Mutating a nanobody against a DUF5615 protein

The target is a DUF5615 domain-containing protein from Cytophagia.

Target sequence: MKLLLDENVDVRFKFRFENTIHEVFTVRDMEWNGIKNGKLLQLAAEKGFNAFLCVDKNLPYQQNLTTLALPVIVLNVHRNVLPSLKQLLPDLLVLLNQTLKNQVYIVG

Starting nanobody, numbered sequentially along the chain: QVQLQESGGGLVQAGGSLRLSCAASGRLDDSTMVGWYRQAPGKERELVATILGTTYIDYADSVRGRFTIARDNAKNTVYLQMNSLNPEDTAVYYCNARALNPRTPRVDAYWGQGTQVTVSS

In silico complex, binder last:
Amino acid sequence: MKLLLDENVDVRFKFRFENTIHEVFTVRDMEWNGIKNGKLLQLAAEKGFNAFLCVDKNLPYQQNLTTLALPVIVLNVHRNVLPSLKQLLPDLLVLLNQTLKNQVYIVG
Amino acid sequence: QVQLQESGGGLVQAGGSLRLSCAASGRLDDSTMVGWYRQAPGKERELVATILGTTYIDYADSVRGRFTIARDNAKNTVYLQMNSLNPEDTAVYYCNARALNPRTPRVDAYWGQGTQVTVSS
Repeated sequence: MKLLLDENVDVRFKFRFENTIHEVFTVRDMEWNGIKNGKLLQLAAEKGFNAFLCVDKNLPYQQNLTTLALPVIVLNVHRNVLPSLKQLLPDLLVLLNQTLKNQVYIVG
Repeated sequence: QVQLQESGGGLVQAGGSLRLSCAASGRLDDSTMVGWYRQAPGKERELVATILGTTYIDYADSVRGRFTIARDNAKNTVYLQMNSLNPEDTAVYYCNARALNPRTPRVDAYWGQGTQVTVSS
């Protein structure tokens, strides 16, 4: 899958995908900083992204869920730090091995 | 919807080998991740090895090169071959399976009861 990490996800998390088939980019890698979330998801879908990963538990509920342009995966961590994100990798990899619907998924 | 049963634990001398088995009641397919975790007395449960499909395998650094995880889909079983055992490998070993819930957008986890491995010096 081609994955987009929200700016608030620790950038080092993308390197945990090195031995997988997934390609991982951050919002900053794409120079999409400051684009509102609805437009961000539309643009990501247009650029061939398969999923958007974020740590903000409220972000999905601020979206119109009936018109999501992309699957949204919430990384539900107690602390937004790399060790906590790495603990979610098993569940995340299971999810990414599926064909995803344009809906919100919670990992953690 | 998956029940897991570990077997193959026991007492073994340092330097020895042991093979753990994890049999599942439901079909395990290539979309199900199966892992082995262990917990020694006074320590947190830690990941030992995981397998997803036939090609993704990961190991904890402490066991890499000594332990091998393998999946037999025909027998619906996952194995952990443990070689060159040392006393620090003494723990309860748990089988774990993770699969996407067919009804909700969540990954469910299923755990076995655990099997004791004791490595004597």

All structures and outcomes here are computed predictions, with nothing measured in a lab.

Problem: Does the binder mutation M33I damage the interface with the target?

Solution: Yes, predicted binding suffers. Met33 in CDR1 rests against target Pro90 and Leu93, whereas the isoleucine variant cannot be placed reliably. A shorter, branched side chain may fit this helical surface poorly.

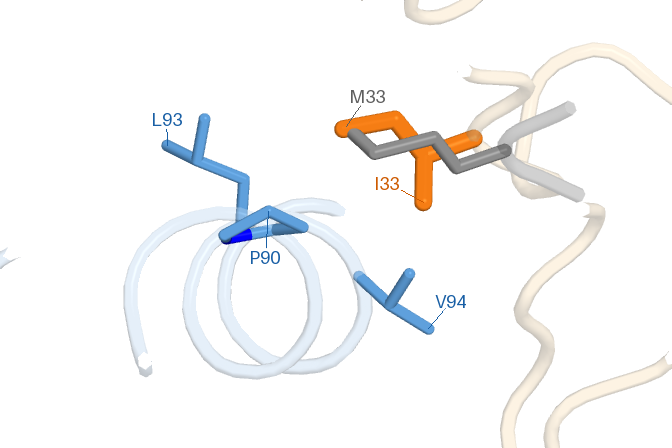
M33I, with the old side chain gray, the new one orange, and target Pro90, Leu93 and Val94 blue. These views use one predicted model apiece and draw its polar contacts as dashes; a bond that most other predictions lack is treated as absent in the text.

Problem: Relative to the running best, would L100Q raise or lower binding?

Solution: It is predicted to lower it. Leu100 in CDR3 lies against target Leu95 and Gln98. Glutamine leaves the binding mode uncertain, perhaps because its polar amide is a poor partner for the target's leucine.

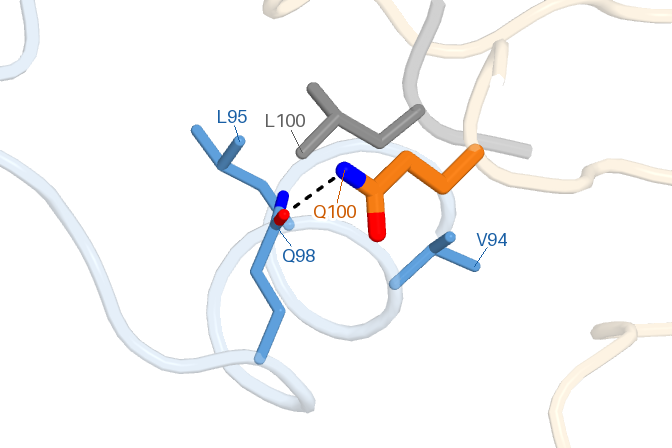
L100Q beside target Val94, Leu95 and Gln98.

Problem: True or false: the L100R variant binds less tightly than the running best.

Solution: True, as modelled. Arginine also yields no dependable complex, again suggesting that the site by target Leu95 and Gln98 prefers a hydrophobic side chain.

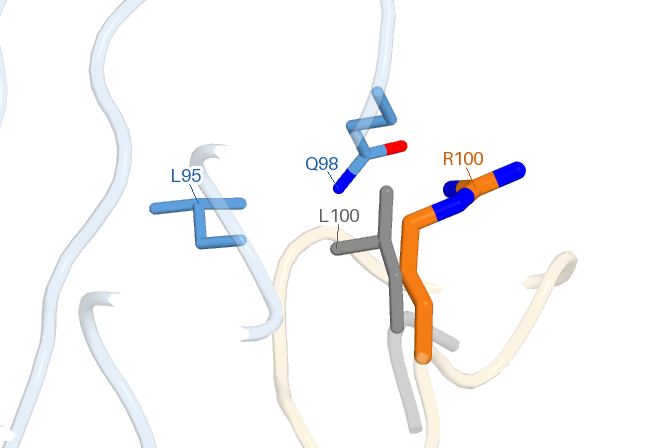
L100R beside target Leu95 and Gln98.

Problem: Does R98G harm the interface?

Solution: Yes, predicted binding suffers greatly. Arg98 in CDR3 contacts target Pro90 and forms a salt bridge with target Asp91. Glycine offers neither bulk nor charge, and no convincing complex emerges.

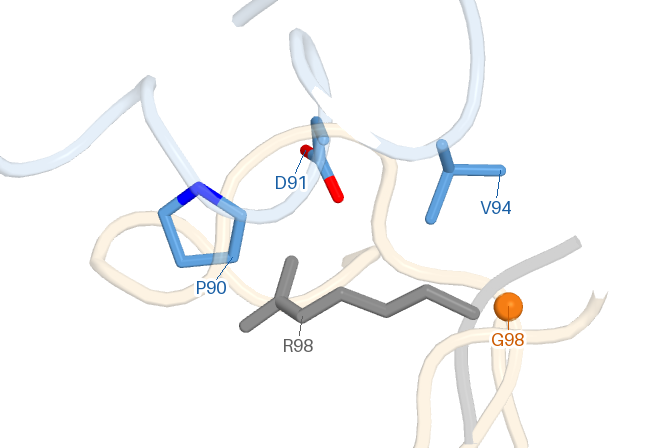
R98G laid onto the earlier design's pose, with target Pro90, Asp91 and Val94.

Problem: Would S31N be expected to raise or lower binding?

Solution: Raise it, by a large predicted margin. Ser31 in CDR1 only grazes target Val94, Asn97 and Gln98. Asparagine hydrogen-bonds to Asn97 and leans on Gln98, apparently helped by its longer reach. This variant becomes the running best.

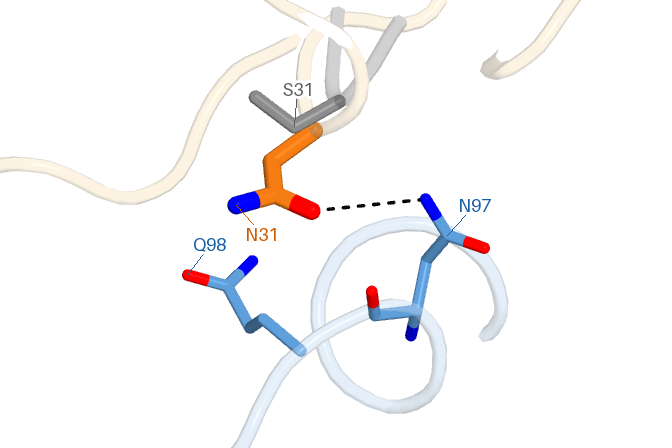
S31N beside target Asn97 and Gln98.

Problem: True or false: adding R106A weakens binding.

Solution: True; computed binding is much weaker. In the running best, Arg106 in CDR3 lies against target Ile106 and hydrogen-bonds to the backbone of target Gly108. Alanine keeps neither contact, and a backbone hydrogen bond between binder Pro105 and target Ile106 also disappears.

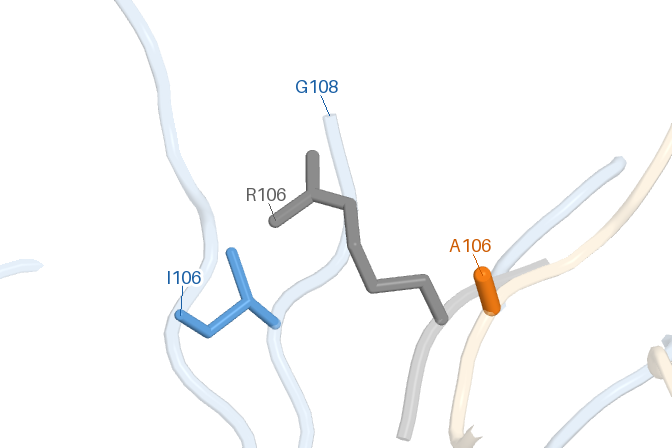
R106A beside target Ile106 and Gly108.

Problem: Does L52W damage the interface?

Solution: Yes, modelled binding suffers badly. Leu52 in CDR2 fits against target Leu93 and Asn97. With tryptophan the binder has no trustworthy placement, possibly because the large ring crowds the target helix.

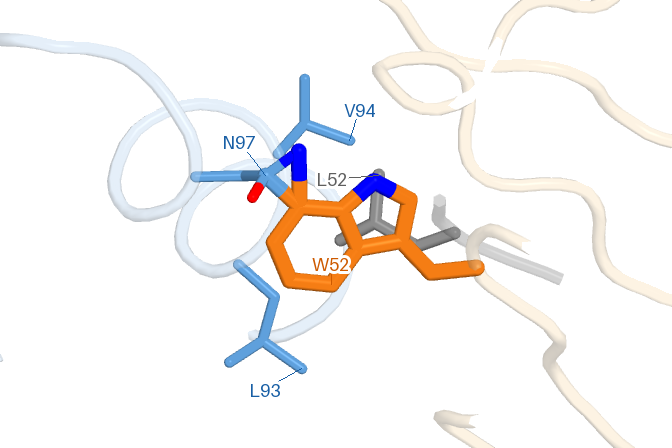
L52W beside target Leu93, Val94 and Asn97.

Problem: Would N31E strengthen or weaken binding?

Solution: It is expected to weaken it. Glutamate still touches target Gln98 but loses the hydrogen bond to target Asn97. A charged carboxylate may suit this spot less than a neutral amide does.

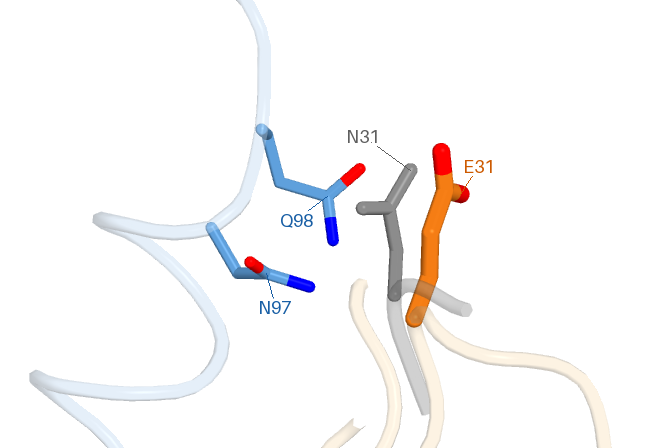
N31E beside target Asn97 and Gln98.

Problem: True or false: the R103E variant binds less tightly than the running best.

Solution: False; it is predicted to bind more tightly, and the mutation is kept. Neither side chain at this CDR3 position touches the target consistently, and binder Pro105 loses its backbone hydrogen bond with target Ile106. The contacts do not explain the gain.

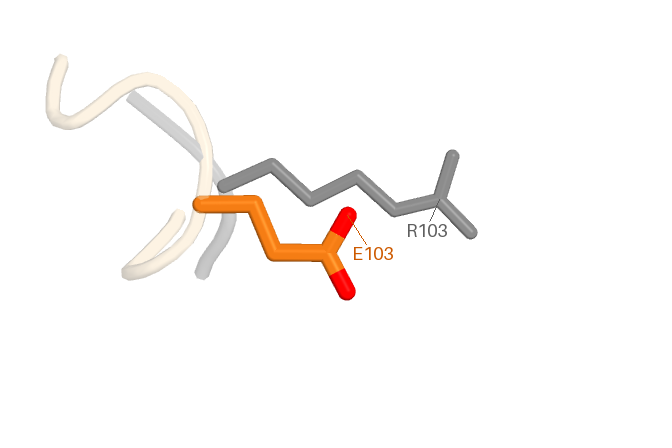
R103E, with no target residue close enough to be drawn.

Problem: Does R106Q hurt the interface?

Solution: Yes, computed binding declines. Glutamine gives up arginine's contact with target Ile106 and its hydrogen bond to the target's Gly108 backbone. Together with the alanine round, this suggests that arginine's length or charged tip matters.

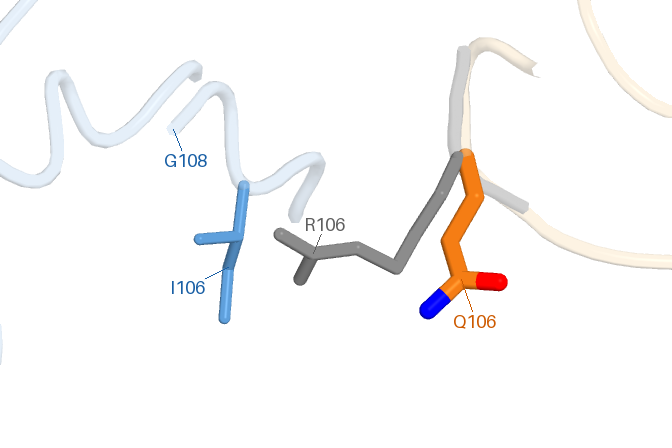
R106Q beside target Ile106 and Gly108.

Problem: Relative to the running best, would R98S raise or lower binding?

Solution: Lower it sharply, in the prediction. Serine hydrogen-bonds to target Asp91, but the salt bridge and the contact with target Pro90 are gone. Binder Leu100 now meets target Tyr105, and binder Val107 meets target Leu95, apparently without making up the loss.

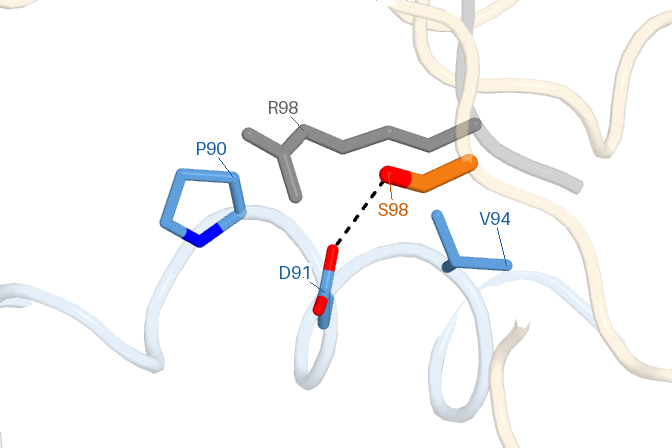
R98S beside target Pro90, Asp91 and Val94.

Problem: True or false: L100E loosens the binder's hold on the target.

Solution: True; predicted binding is far weaker. Leucine sits against target Leu95 and Gln98, while glutamate gives no reliable complex. Burying a charge beside the target's leucine is probably costly.

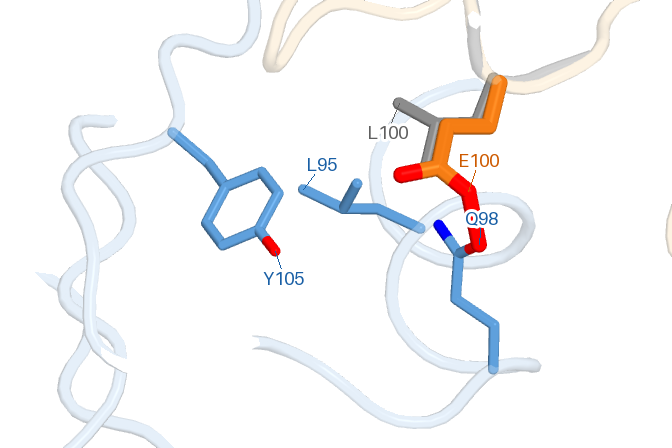
L100E beside target Leu95, Gln98 and Tyr105.

Problem: Does Y56K damage the interface?

Solution: No, modelled binding roughly holds. Tyr56 in CDR2 rests on target Thr20 and Leu93. Lysine instead hydrogen-bonds to target Asn97, while binder Leu100 gains contact with target Tyr105. These changes may offset one another, and the running best keeps tyrosine.

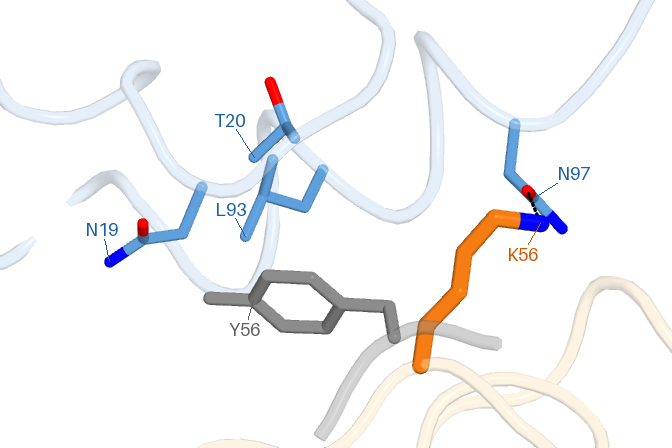
Y56K beside target Asn19, Thr20, Leu93 and Asn97.

Problem: Would L100F raise or lower binding?

Solution: It is predicted to raise it. Phenylalanine keeps the contacts with target Leu95 and Gln98 and adds target Tyr105, while binder Val107 picks up target Leu95. The nonpolar ring seems to fill this site more fully, and the mutation is carried forward.

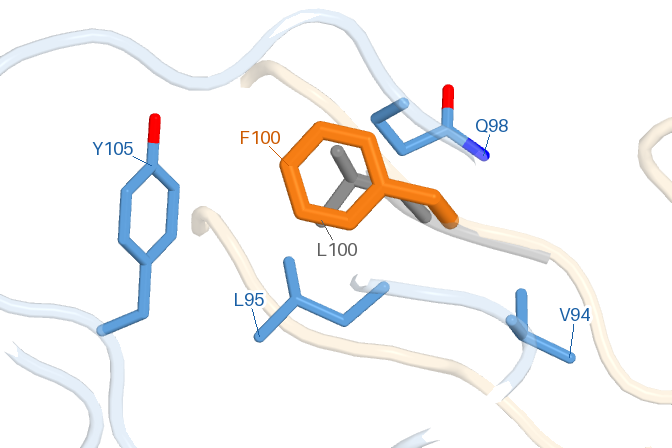
L100F beside target Val94, Leu95, Gln98 and Tyr105.

Problem: True or false: the T55H variant binds less tightly than the running best.

Solution: False; predicted binding is roughly equal. Thr55 in CDR2 has no lasting contact with the target, and histidine merely brushes target Asn97, so the position appears peripheral. Threonine stays.

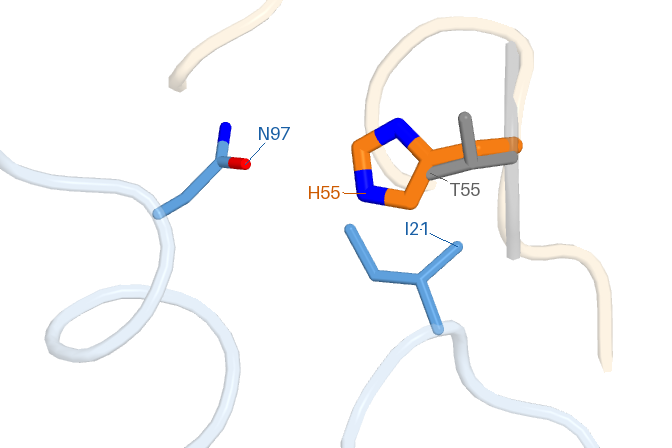
T55H beside target Ile21 and Asn97.

Problem: Does F100I harm the interface?

Solution: Yes, computed binding falls steeply. Isoleucine touches target Val94, Leu95 and Gln98 but misses target Tyr105, and binder Val107 parts from target Leu95. Hydrophobicity alone seems insufficient here without suitable shape and reach.

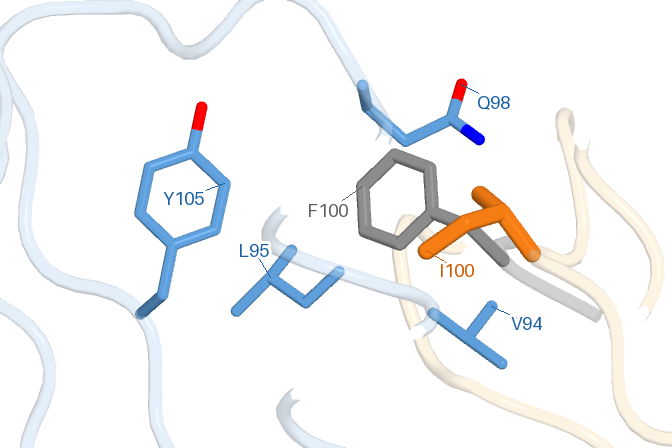
F100I beside target Val94, Leu95, Gln98 and Tyr105.

Problem: Would A99D strengthen or weaken binding?

Solution: Weaken it, as modelled. Both side chains at this CDR3 position only skim target Val94, so the contacts offer no clear explanation. A charge near that nonpolar residue might be unfavorable.

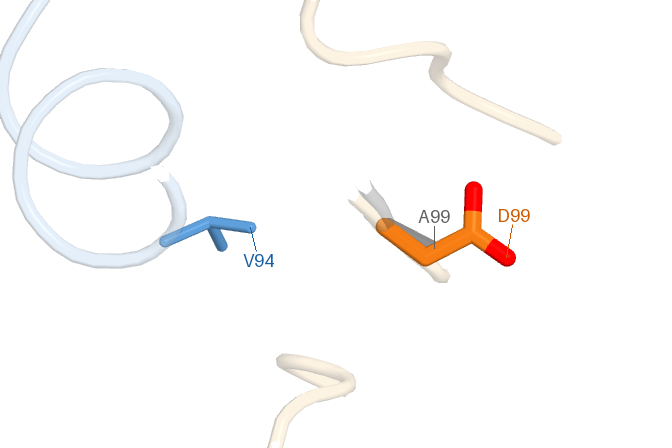
A99D beside target Val94.

Problem: True or false: F100Y makes binding less tight.

Solution: True, according to the prediction. Tyrosine retains the contacts with target Leu95 and Gln98, but neither it nor binder Pro105 now rests on target Tyr105. The added hydroxyl may shift how the loop sits.

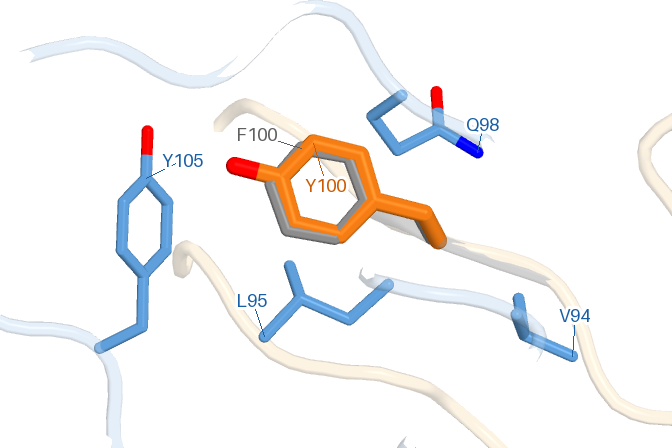
F100Y beside target Val94, Leu95, Gln98 and Tyr105.

Problem: Does N31Q damage the interface?

Solution: No, predicted binding is about the same, and asparagine stays. Glutamine loses the hydrogen bond to target Asn97 and only lightly touches target Val94, Asn97 and Gln98. That bond alone therefore seems unlikely to explain asparagine's advantage over serine.

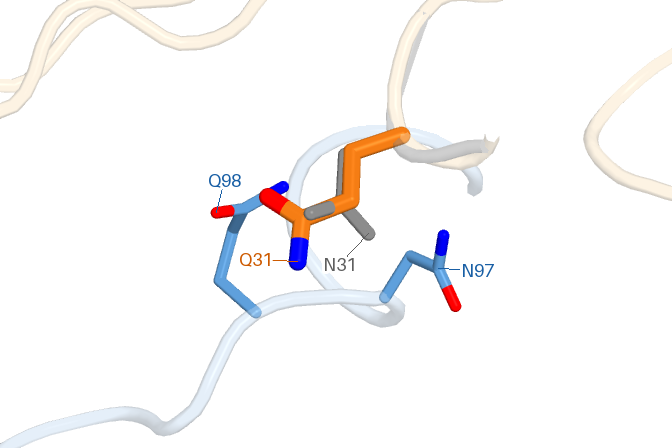
N31Q beside target Asn97 and Gln98.

The best design overall is S31N/L100F/R103E, which has a confidently modelled interface and is predicted to bind far better than the starting nanobody.

Final sequence: QVQLQESGGGLVQAGGSLRLSCAASGRLDDNTMVGWYRQAPGKERELVATILGTTYIDYADSVRGRFTIARDNAKNTVYLQMNSLNPEDTAVYYCNARAFNPETPRVDAYWGQGTQVTVSS

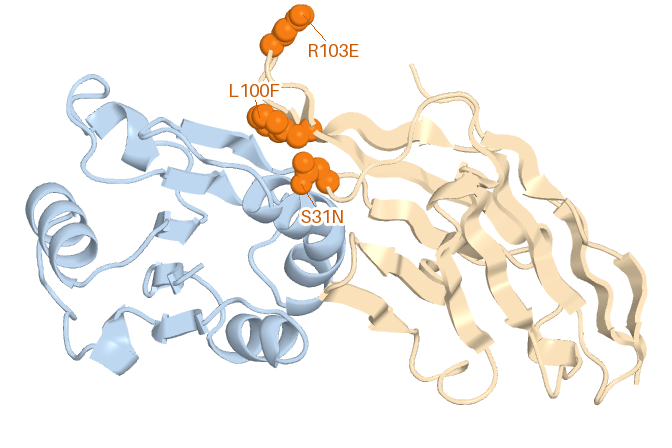
The whole final complex, with the target pale blue, the binder pale orange and the side chains changed by S31N/L100F/R103E as orange spheres.

The predictions favor a binder that covers the target's helix from Pro90 to Asn97 and reaches its strand at Tyr105 and Ile106. Binder Met33, Leu52 and Val107 supply nonpolar contact along the helix, and the backbone of binder Asp30 hydrogen-bonds to target Asn97. Binder position 98 favors arginine, paired with target Asp91, and position 31 a neutral amide. Toward the strand, binder position 100 does best with phenylalanine, which joins binder Pro105 against target Tyr105, and position 106 with arginine, against target Ile106. Glutamate is preferred to arginine at binder position 103 for reasons that remain unclear, while positions 55 and 56 tolerate histidine and lysine, respectively.

On the binder, the predictions argue against shortening Arg98 or Arg106, placing polar or charged side chains at 100, using isoleucine at 33 or 100, enlarging Leu52 to tryptophan, and introducing acidic residues at 31 or 99.